Scientist: The target is the transcriptional repressor SdpR from Coriobacteriales: MVGDGFKALSDPTRRRILELLGERDMTAGEIGEHFLQNKATLSHHLEVLREAGLVEAERRGRNVLYRLDTTVLQGLISWFLGLTETEASDEG

The starting antibody Fv, numbered sequentially along each chain, is: VH: EVQLVQSGAEVKKPGSSVKVSCKASGGSFSSRGISWVRQAPGQGLEWMGVILYEVGFIDYAQKFQGRVTITADESTSTAYMELSSLRSEDTAVYYCARYDSGSDPDKRVYWGQGTLVTVSS VL: NFMLTQPHSVSESPGKTVTISCTRSSGTRIALIVQWYQQRPGSAPTTVIYRNNKRASGVPDRFSGSIDSSSNSASLTISGLKTEDEADYYCQSIYILTFDIVFGGGTKLTVL

Structure prediction before any mutation:
């Protein structure tokens, strides 16, 4: 689980996608406006991020909206810092 | 009990490379990661990069991208930082930092003693 | 870019209380998680606070950390100041989206 999260973060295109979603939720089309890569390559990156739990996909009518899932990202930081499960859930 | 021991001070010429080692002793090398941080004389702490060797993740500060290489040798419990194309402004104390408490769960970060690298012609 | 801003210096008398601020340059949707390090002249840094408010082993309870989410900032508070507290103090966080580690510029604490 943690290894899957860090593997998903190891690609610079995927890191850039996460930065965009850190600003706001976006459709695949909106994300694609920031890259020269083709649609199939972008779809692959989004699927890798979704499978790692770093983004969520939500159907909004005809469009699919992608959103950052901060829970997994916060878990990666907690793992990096050597925190226990109890300490990781305590934001305080 | 956990200690990070770094290699000794070095004097280097501009254009050369330096490789600093950081050996963990008194504990397991299965730490979450090793970060490298430098401090030029009279200046603050400057992050250079991190390796999370358990998960195969490496990240470098953009300032050092292309000049820095961070590696680890699990068999010797040693991490390395190599900085190439040295300039006089690279004169600094170089620290390794480790995020594994080892035998003390209340300590989260250990620092090495520092390695002075002097770049002069 | 993600930056952490600290005052360059603070000073206060022995026995008094000082607070050192650490402000994140831009808000994100991610909670601020901060470590604090103490560095005495000629020495490596040592951890005093990790994960906002937890004291490292051996750190006196007069050191405390806090987060103010509304101002996107963290604080290190030292009460009952002693002359041995005179040191440089650095805050540190992680830019979670790239996993870059970020340090504040440091604060020189003088105990007069």

All structures and effects on binding here are computed predictions rather than laboratory measurements.

Is the first trial, VL isoleucine 94 to leucine, good or bad for binding?

Colleague: Neither, by the prediction, so the start remains the working design. Both side chains rest against target Ile77 and Phe80, and their equal size and similar hydrophobicity probably explain the tie.

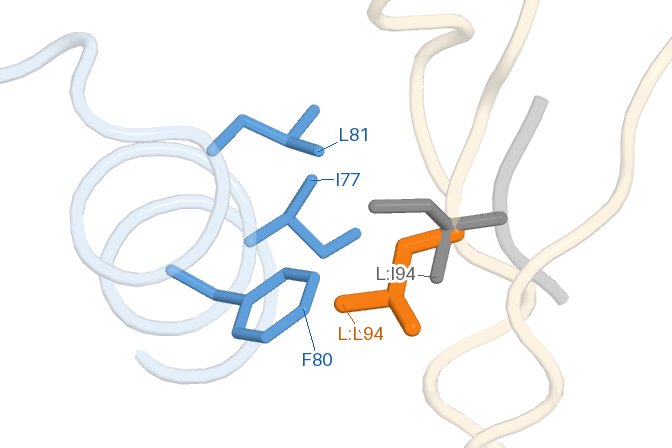
VL isoleucine 94 to leucine, with the old side chain gray, the new one orange, and target Ile77, Phe80 and Leu81 blue. These views use one predicted model apiece and draw its polar contacts as dashes; some don't hold up in repeat predictions, and the text doesn't count them.

Scientist: Does VH valine 55 to leucine hurt or help?

Colleague: It hurts predicted binding. Valine fits against target Gly3, Phe6 and Trp79. The longer leucine may crowd that spot, but the variant cannot be placed reliably enough to tell.

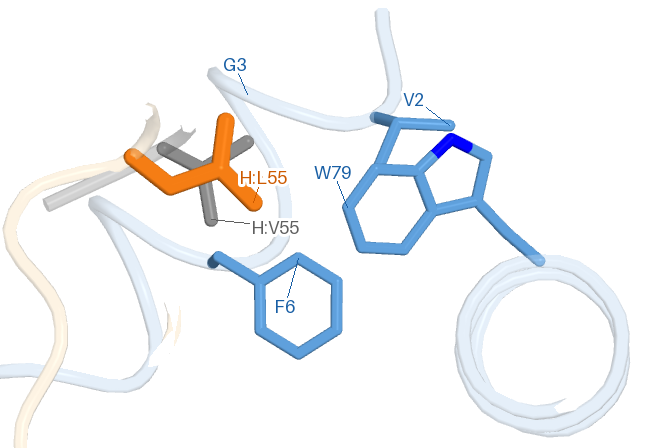
VH valine 55 to leucine, laid onto the earlier pose beside target Gly3, Phe6 and Trp79.

Scientist: Does the binder stick better with VH glycine 56 to aspartate, aspartate 100 to proline and glycine 102 to proline?

Colleague: Yes, predicted binding improves greatly, and this becomes the working design. None of these positions had a steady contact before. Now VH Pro100 meets target Leu81 and Gly82, and VH Pro102 meets target Thr84, while VH Asp56 stays unengaged. VH Arg32 also gains a hydrogen bond to the backbone of target Leu83. The prolines may stiffen CDR-H3 while adding nonpolar surface, but no single swap can take the credit.

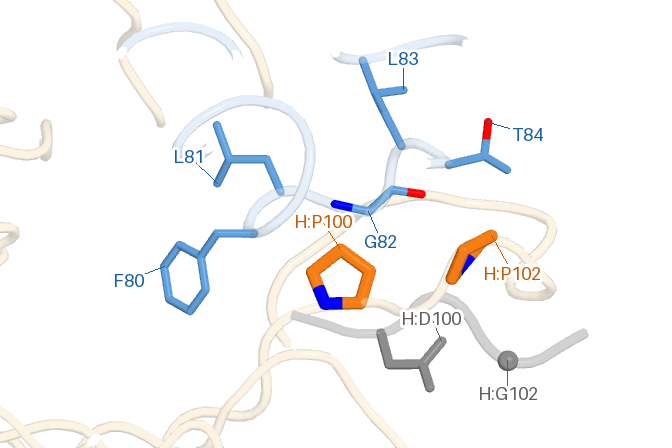
VH aspartate 100 to proline and glycine 102 to proline, with target Leu81, Gly82 and Thr84.

Scientist: Which way, if any, does binding move with VH glycine 33 to tyrosine, VH lysine 107 to threonine and VL leucine 97 to isoleucine?

Colleague: Sharply downward, in the prediction. Beforehand, VH Gly33 grazes target Phe80, VH Lys107 lies against target Gly82, and VL Leu97 nestles among target Leu18, Glu19 and Leu68. A bulky tyrosine or a differently branched isoleucine might not fit, but without a trustworthy pose the cause stays open.

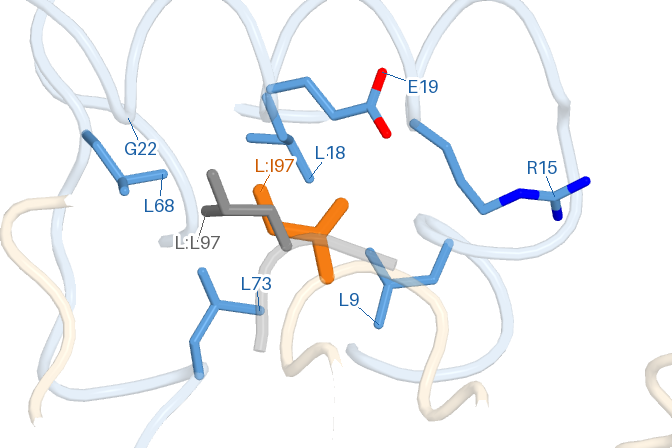
VL leucine 97 to isoleucine, with target Leu18, Glu19 and Leu68.

Scientist: Good or bad for binding: VL threonine 98 to asparagine?

Colleague: Bad, as modelled. Threonine touches target Arg15 and Glu19, whereas asparagine keeps only Arg15. Threonine's branched shape and methyl group may fit better against those long side chains.

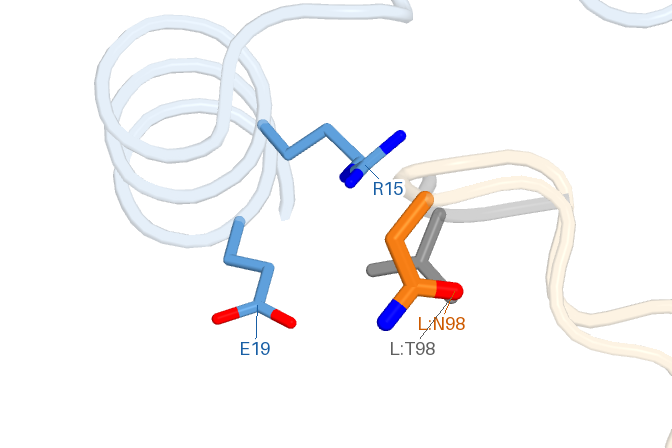
VL threonine 98 to asparagine, with target Arg15 and Glu19.

Scientist: Do VH phenylalanine 57 to leucine, VL alanine 31 to threonine and VL isoleucine 96 to phenylalanine together hurt or help?

Colleague: They hurt predicted binding badly. VH Phe57 covers target Phe6, Leu9 and Ser10, but leucine only brushes Phe6, and nearby VH Asp59 loses its salt bridge to target Arg15. VL Thr31 turns a faint contact with target Gln74 into a hydrogen bond, and VL Phe96 keeps isoleucine's contacts with target Leu73 and Ile77. Losing the VH ring is a plausible cause, though it is not isolated.

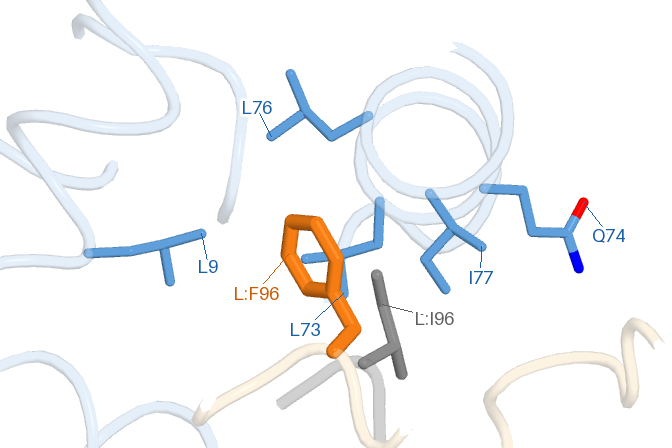
VL isoleucine 96 to phenylalanine, with target Leu73, Gln74 and Ile77.

Scientist: Does VL isoleucine 94 to alanine make the binder stick better?

Colleague: No, it makes predicted binding far worse. In the working design, isoleucine reaches target Ile77, Phe80 and Leu81. Alanine loses Ile77, and VH Arg32 and Phe57 shed contacts too. A lone methyl group probably leaves this hydrophobic patch underfilled.

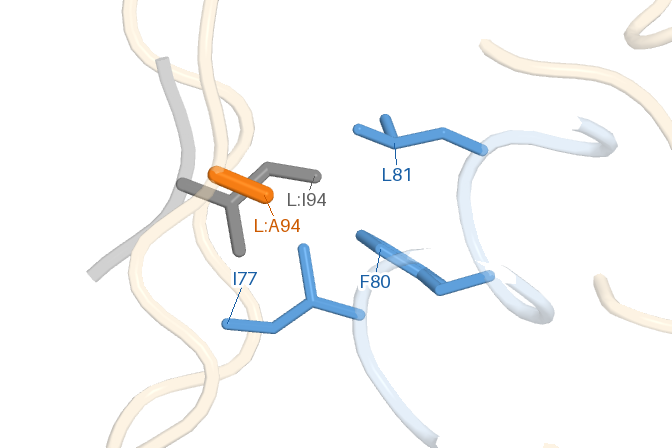
VL isoleucine 94 to alanine, with target Ile77, Phe80 and Leu81.

Scientist: In what direction do VL alanine 31 to phenylalanine, tyrosine 95 to histidine and phenylalanine 99 to isoleucine move binding?

Colleague: Downward, as computed. VL Phe31 leans on target Gln74, which alanine only grazes, and VL His95 skims target Glu19 as tyrosine does. VL Ile99 keeps target Phe6 and Phe80 and adds Leu9, while VH Pro100 and Lys107 lose target Gly82. An aromatic ring may suit the two target phenylalanines better, but the three swaps cannot be separated.

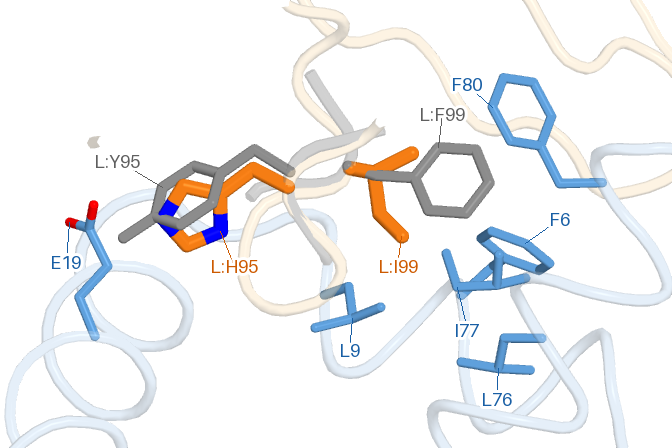
VL phenylalanine 99 to isoleucine and tyrosine 95 to histidine, with target Phe6, Glu19 and Phe80.

Scientist: On the current working design, is VL isoleucine 94 to leucine good or bad?

Colleague: Good for predicted binding, and it is carried forward. Of target Ile77, Phe80 and Leu81, leucine keeps only Phe80, so its own contacts don't explain the gain. Elsewhere some VH contacts drop away, while VL Ile30 and Leu97 gain target Leu73 and VL Ile96 gains target Leu9. The VL loops may seat better. The same swap is neutral in the starting design, so its value seems to depend on the surrounding sequence.

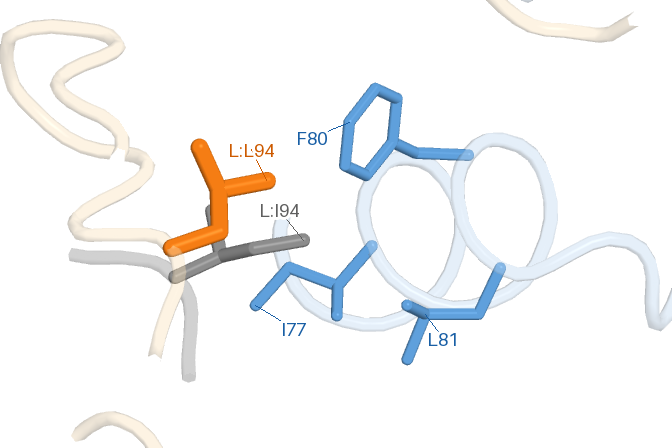
VL isoleucine 94 to leucine, with target Ile77, Phe80 and Leu81.

Scientist: Say whether VL leucine 97 to proline hurts or helps.

Colleague: It is predicted to hurt. Proline keeps target Leu18, Glu19 and Leu73 but no longer reaches Leu68, and the backbone of neighbouring VL Thr98 loses its hydrogen bond to target Arg15. The ring probably both shortens the reach and constrains the loop.

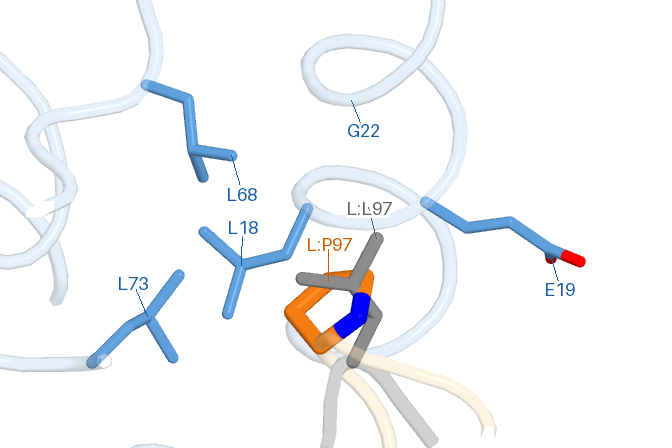
VL leucine 97 to proline, with target Leu18, Glu19, Leu68 and Leu73.

Scientist: Does the binder hold on better with VL isoleucine 33 to valine?

Colleague: Yes, modelled binding improves, and valine joins the working design. Its contact shifts from target Leu81 to Ile77, while VL Gln35 takes up Leu81. VH Pro100 regains target Gly82, and VH Arg32 again bonds to the backbone of target Leu83. Trimming one carbon may let these neighbours settle closer.

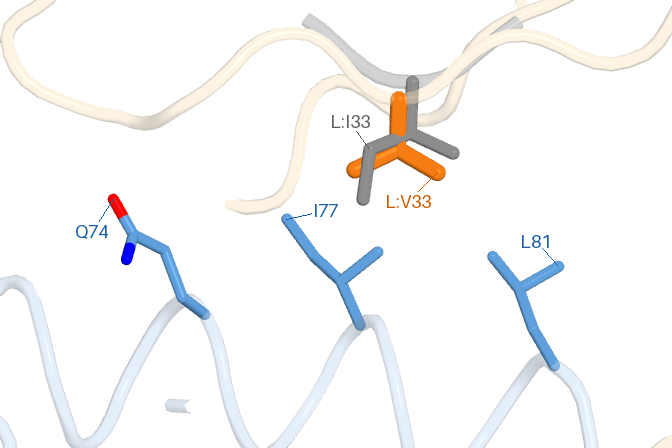
VL isoleucine 33 to valine, with target Gln74, Ile77 and Leu81.

Scientist: Which way does VH arginine 32 to histidine move binding?

Colleague: Downward, according to the prediction. Arginine lies along target Trp79 and Phe80 and hydrogen-bonds to the backbone of Trp79 and Leu83. Histidine makes no lasting contact, probably because it lacks that reach.

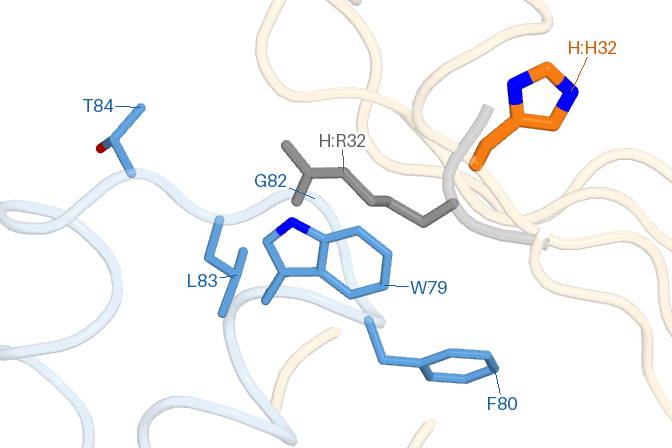
VH arginine 32 to histidine, with target Trp79, Phe80 and Leu83.

Scientist: Good or bad: VH tyrosine 99 to phenylalanine?

Colleague: Bad for computed binding. Tyrosine contacts target Phe80 and Leu81, and phenylalanine keeps only Phe80. VL Gln35 also loses target Leu81, and new VH contacts farther along the target chain apparently don't compensate. The hydroxyl may help position the ring, although it shows no hydrogen bond to the target.

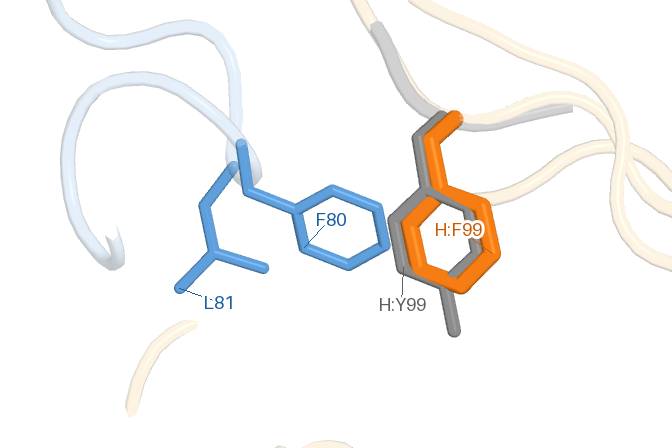
VH tyrosine 99 to phenylalanine, with target Phe80 and Leu81.

Scientist: Does it hurt or help to combine VH glutamate 54 to proline, VL isoleucine 30 to glutamate and VL glutamine 35 to serine?

Colleague: It hurts predicted binding severely. In the working design, VH Glu54 brushes target Trp79, VL Ile30 sits against target Thr70, Leu73 and Gln74, and VL Gln35 meets target Leu81. Putting a charge on that partly nonpolar patch by target Leu73 could be costly, but with three swaps and no dependable pose, that is conjecture.

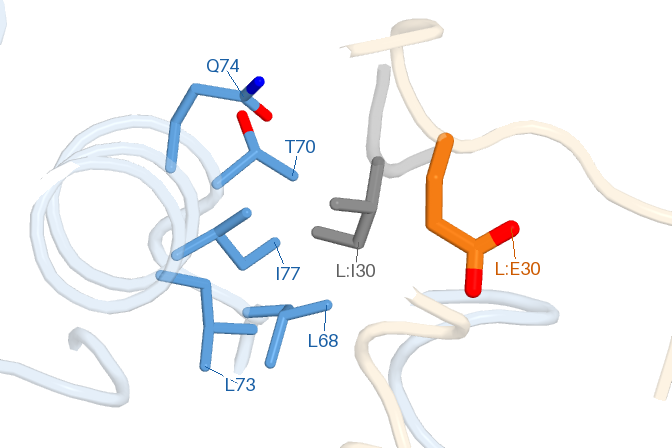
VL isoleucine 30 to glutamate, with target Thr70, Leu73 and Gln74.

Scientist: Does VH arginine 32 to threonine make the binder stick better?

Colleague: No, binding is expected to weaken. Threonine still touches target Phe80 but gives up Trp79 and the hydrogen bonds to the target backbone. As with histidine, the side chain seems too short to do arginine's job.

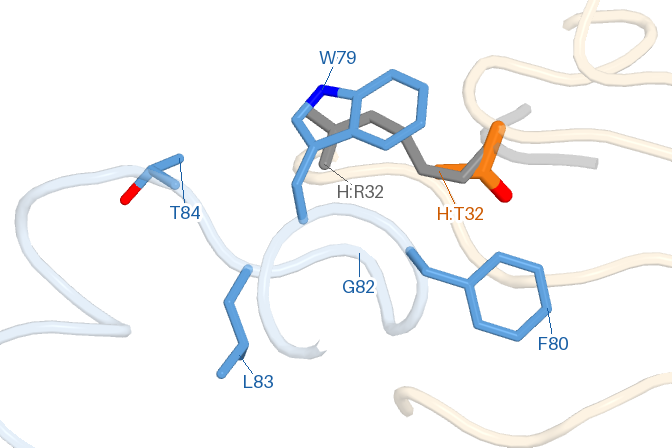
VH arginine 32 to threonine, with target Trp79, Phe80 and Leu83.

Scientist: In what direction, if any, does VH serine 101 to glutamine move binding?

Colleague: Predicted binding stays about where it is, so serine remains. Both residues only skim target Gly82, which suggests the extra length finds little to grip.

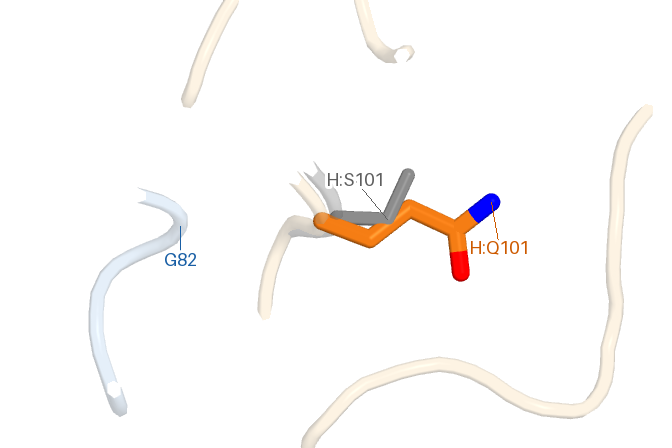
VH serine 101 to glutamine, with target Gly82.

Scientist: Which design is best overall?

Colleague: The one carrying VH Asp56, Pro100 and Pro102 with VL Val33 and Leu94. It is predicted to bind far better than the start, with a confidently modelled interface: VH: EVQLVQSGAEVKKPGSSVKVSCKASGGSFSSRGISWVRQAPGQGLEWMGVILYEVDFIDYAQKFQGRVTITADESTSTAYMELSSLRSEDTAVYYCARYPSPSDPDKRVYWGQGTLVTVSS VL: NFMLTQPHSVSESPGKTVTISCTRSSGTRIALVVQWYQQRPGSAPTTVIYRNNKRASGVPDRFSGSIDSSSNSASLTISGLKTEDEADYYCQSLYILTFDIVFGGGTKLTVL

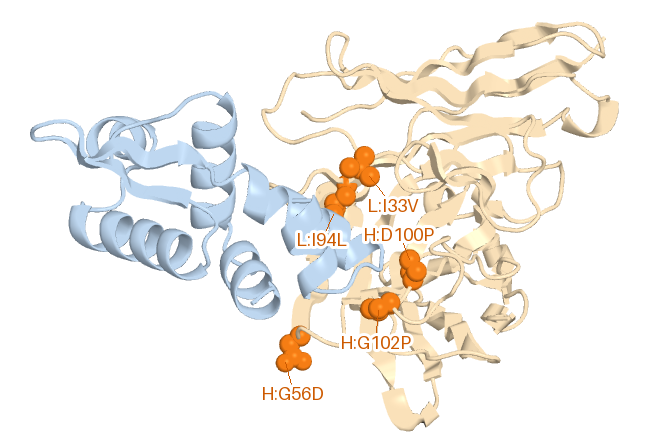
The whole final complex, with the target pale blue, the binder pale orange, and side chains that differ from the start as orange spheres.

Scientist: What does this target want from a binder?

Colleague: The predictions favor closely fitted hydrophobic cover of its helices. Target Phe6 and Phe80 are central, and between them they draw in VH Leu52, the compact VH Val55, and aromatic rings at VH Phe57, VH Tyr99 and VL Phe99. Aliphatic side chains at VL Val33, Leu94 and Ile96 cover target Ile77, VL Ile30 meets target Leu73, and VL Leu97 reaches target Leu18 and Leu68.

Around that core, they favor the long hydrogen-bond donor VH Arg32 against the target backbone, and VL Thr98 beside target Arg15 and Glu19. The best design also keeps salt bridges from VH Asp59 to target Arg15 and from VL Arg29 to target Asp25. Its CDR-H3 prolines, favored as a set with VH Asp56, lie along target Leu81 to Thr84.

The predictions argue against shortening VH Arg32, enlarging VH Val55 or removing the hydroxyl of VH Tyr99, and against alanine at VL 94, proline at VL 97 or asparagine at VL 98. Hydrophobicity alone appears insufficient, since a difference of one carbon or one branch point can shift predicted binding.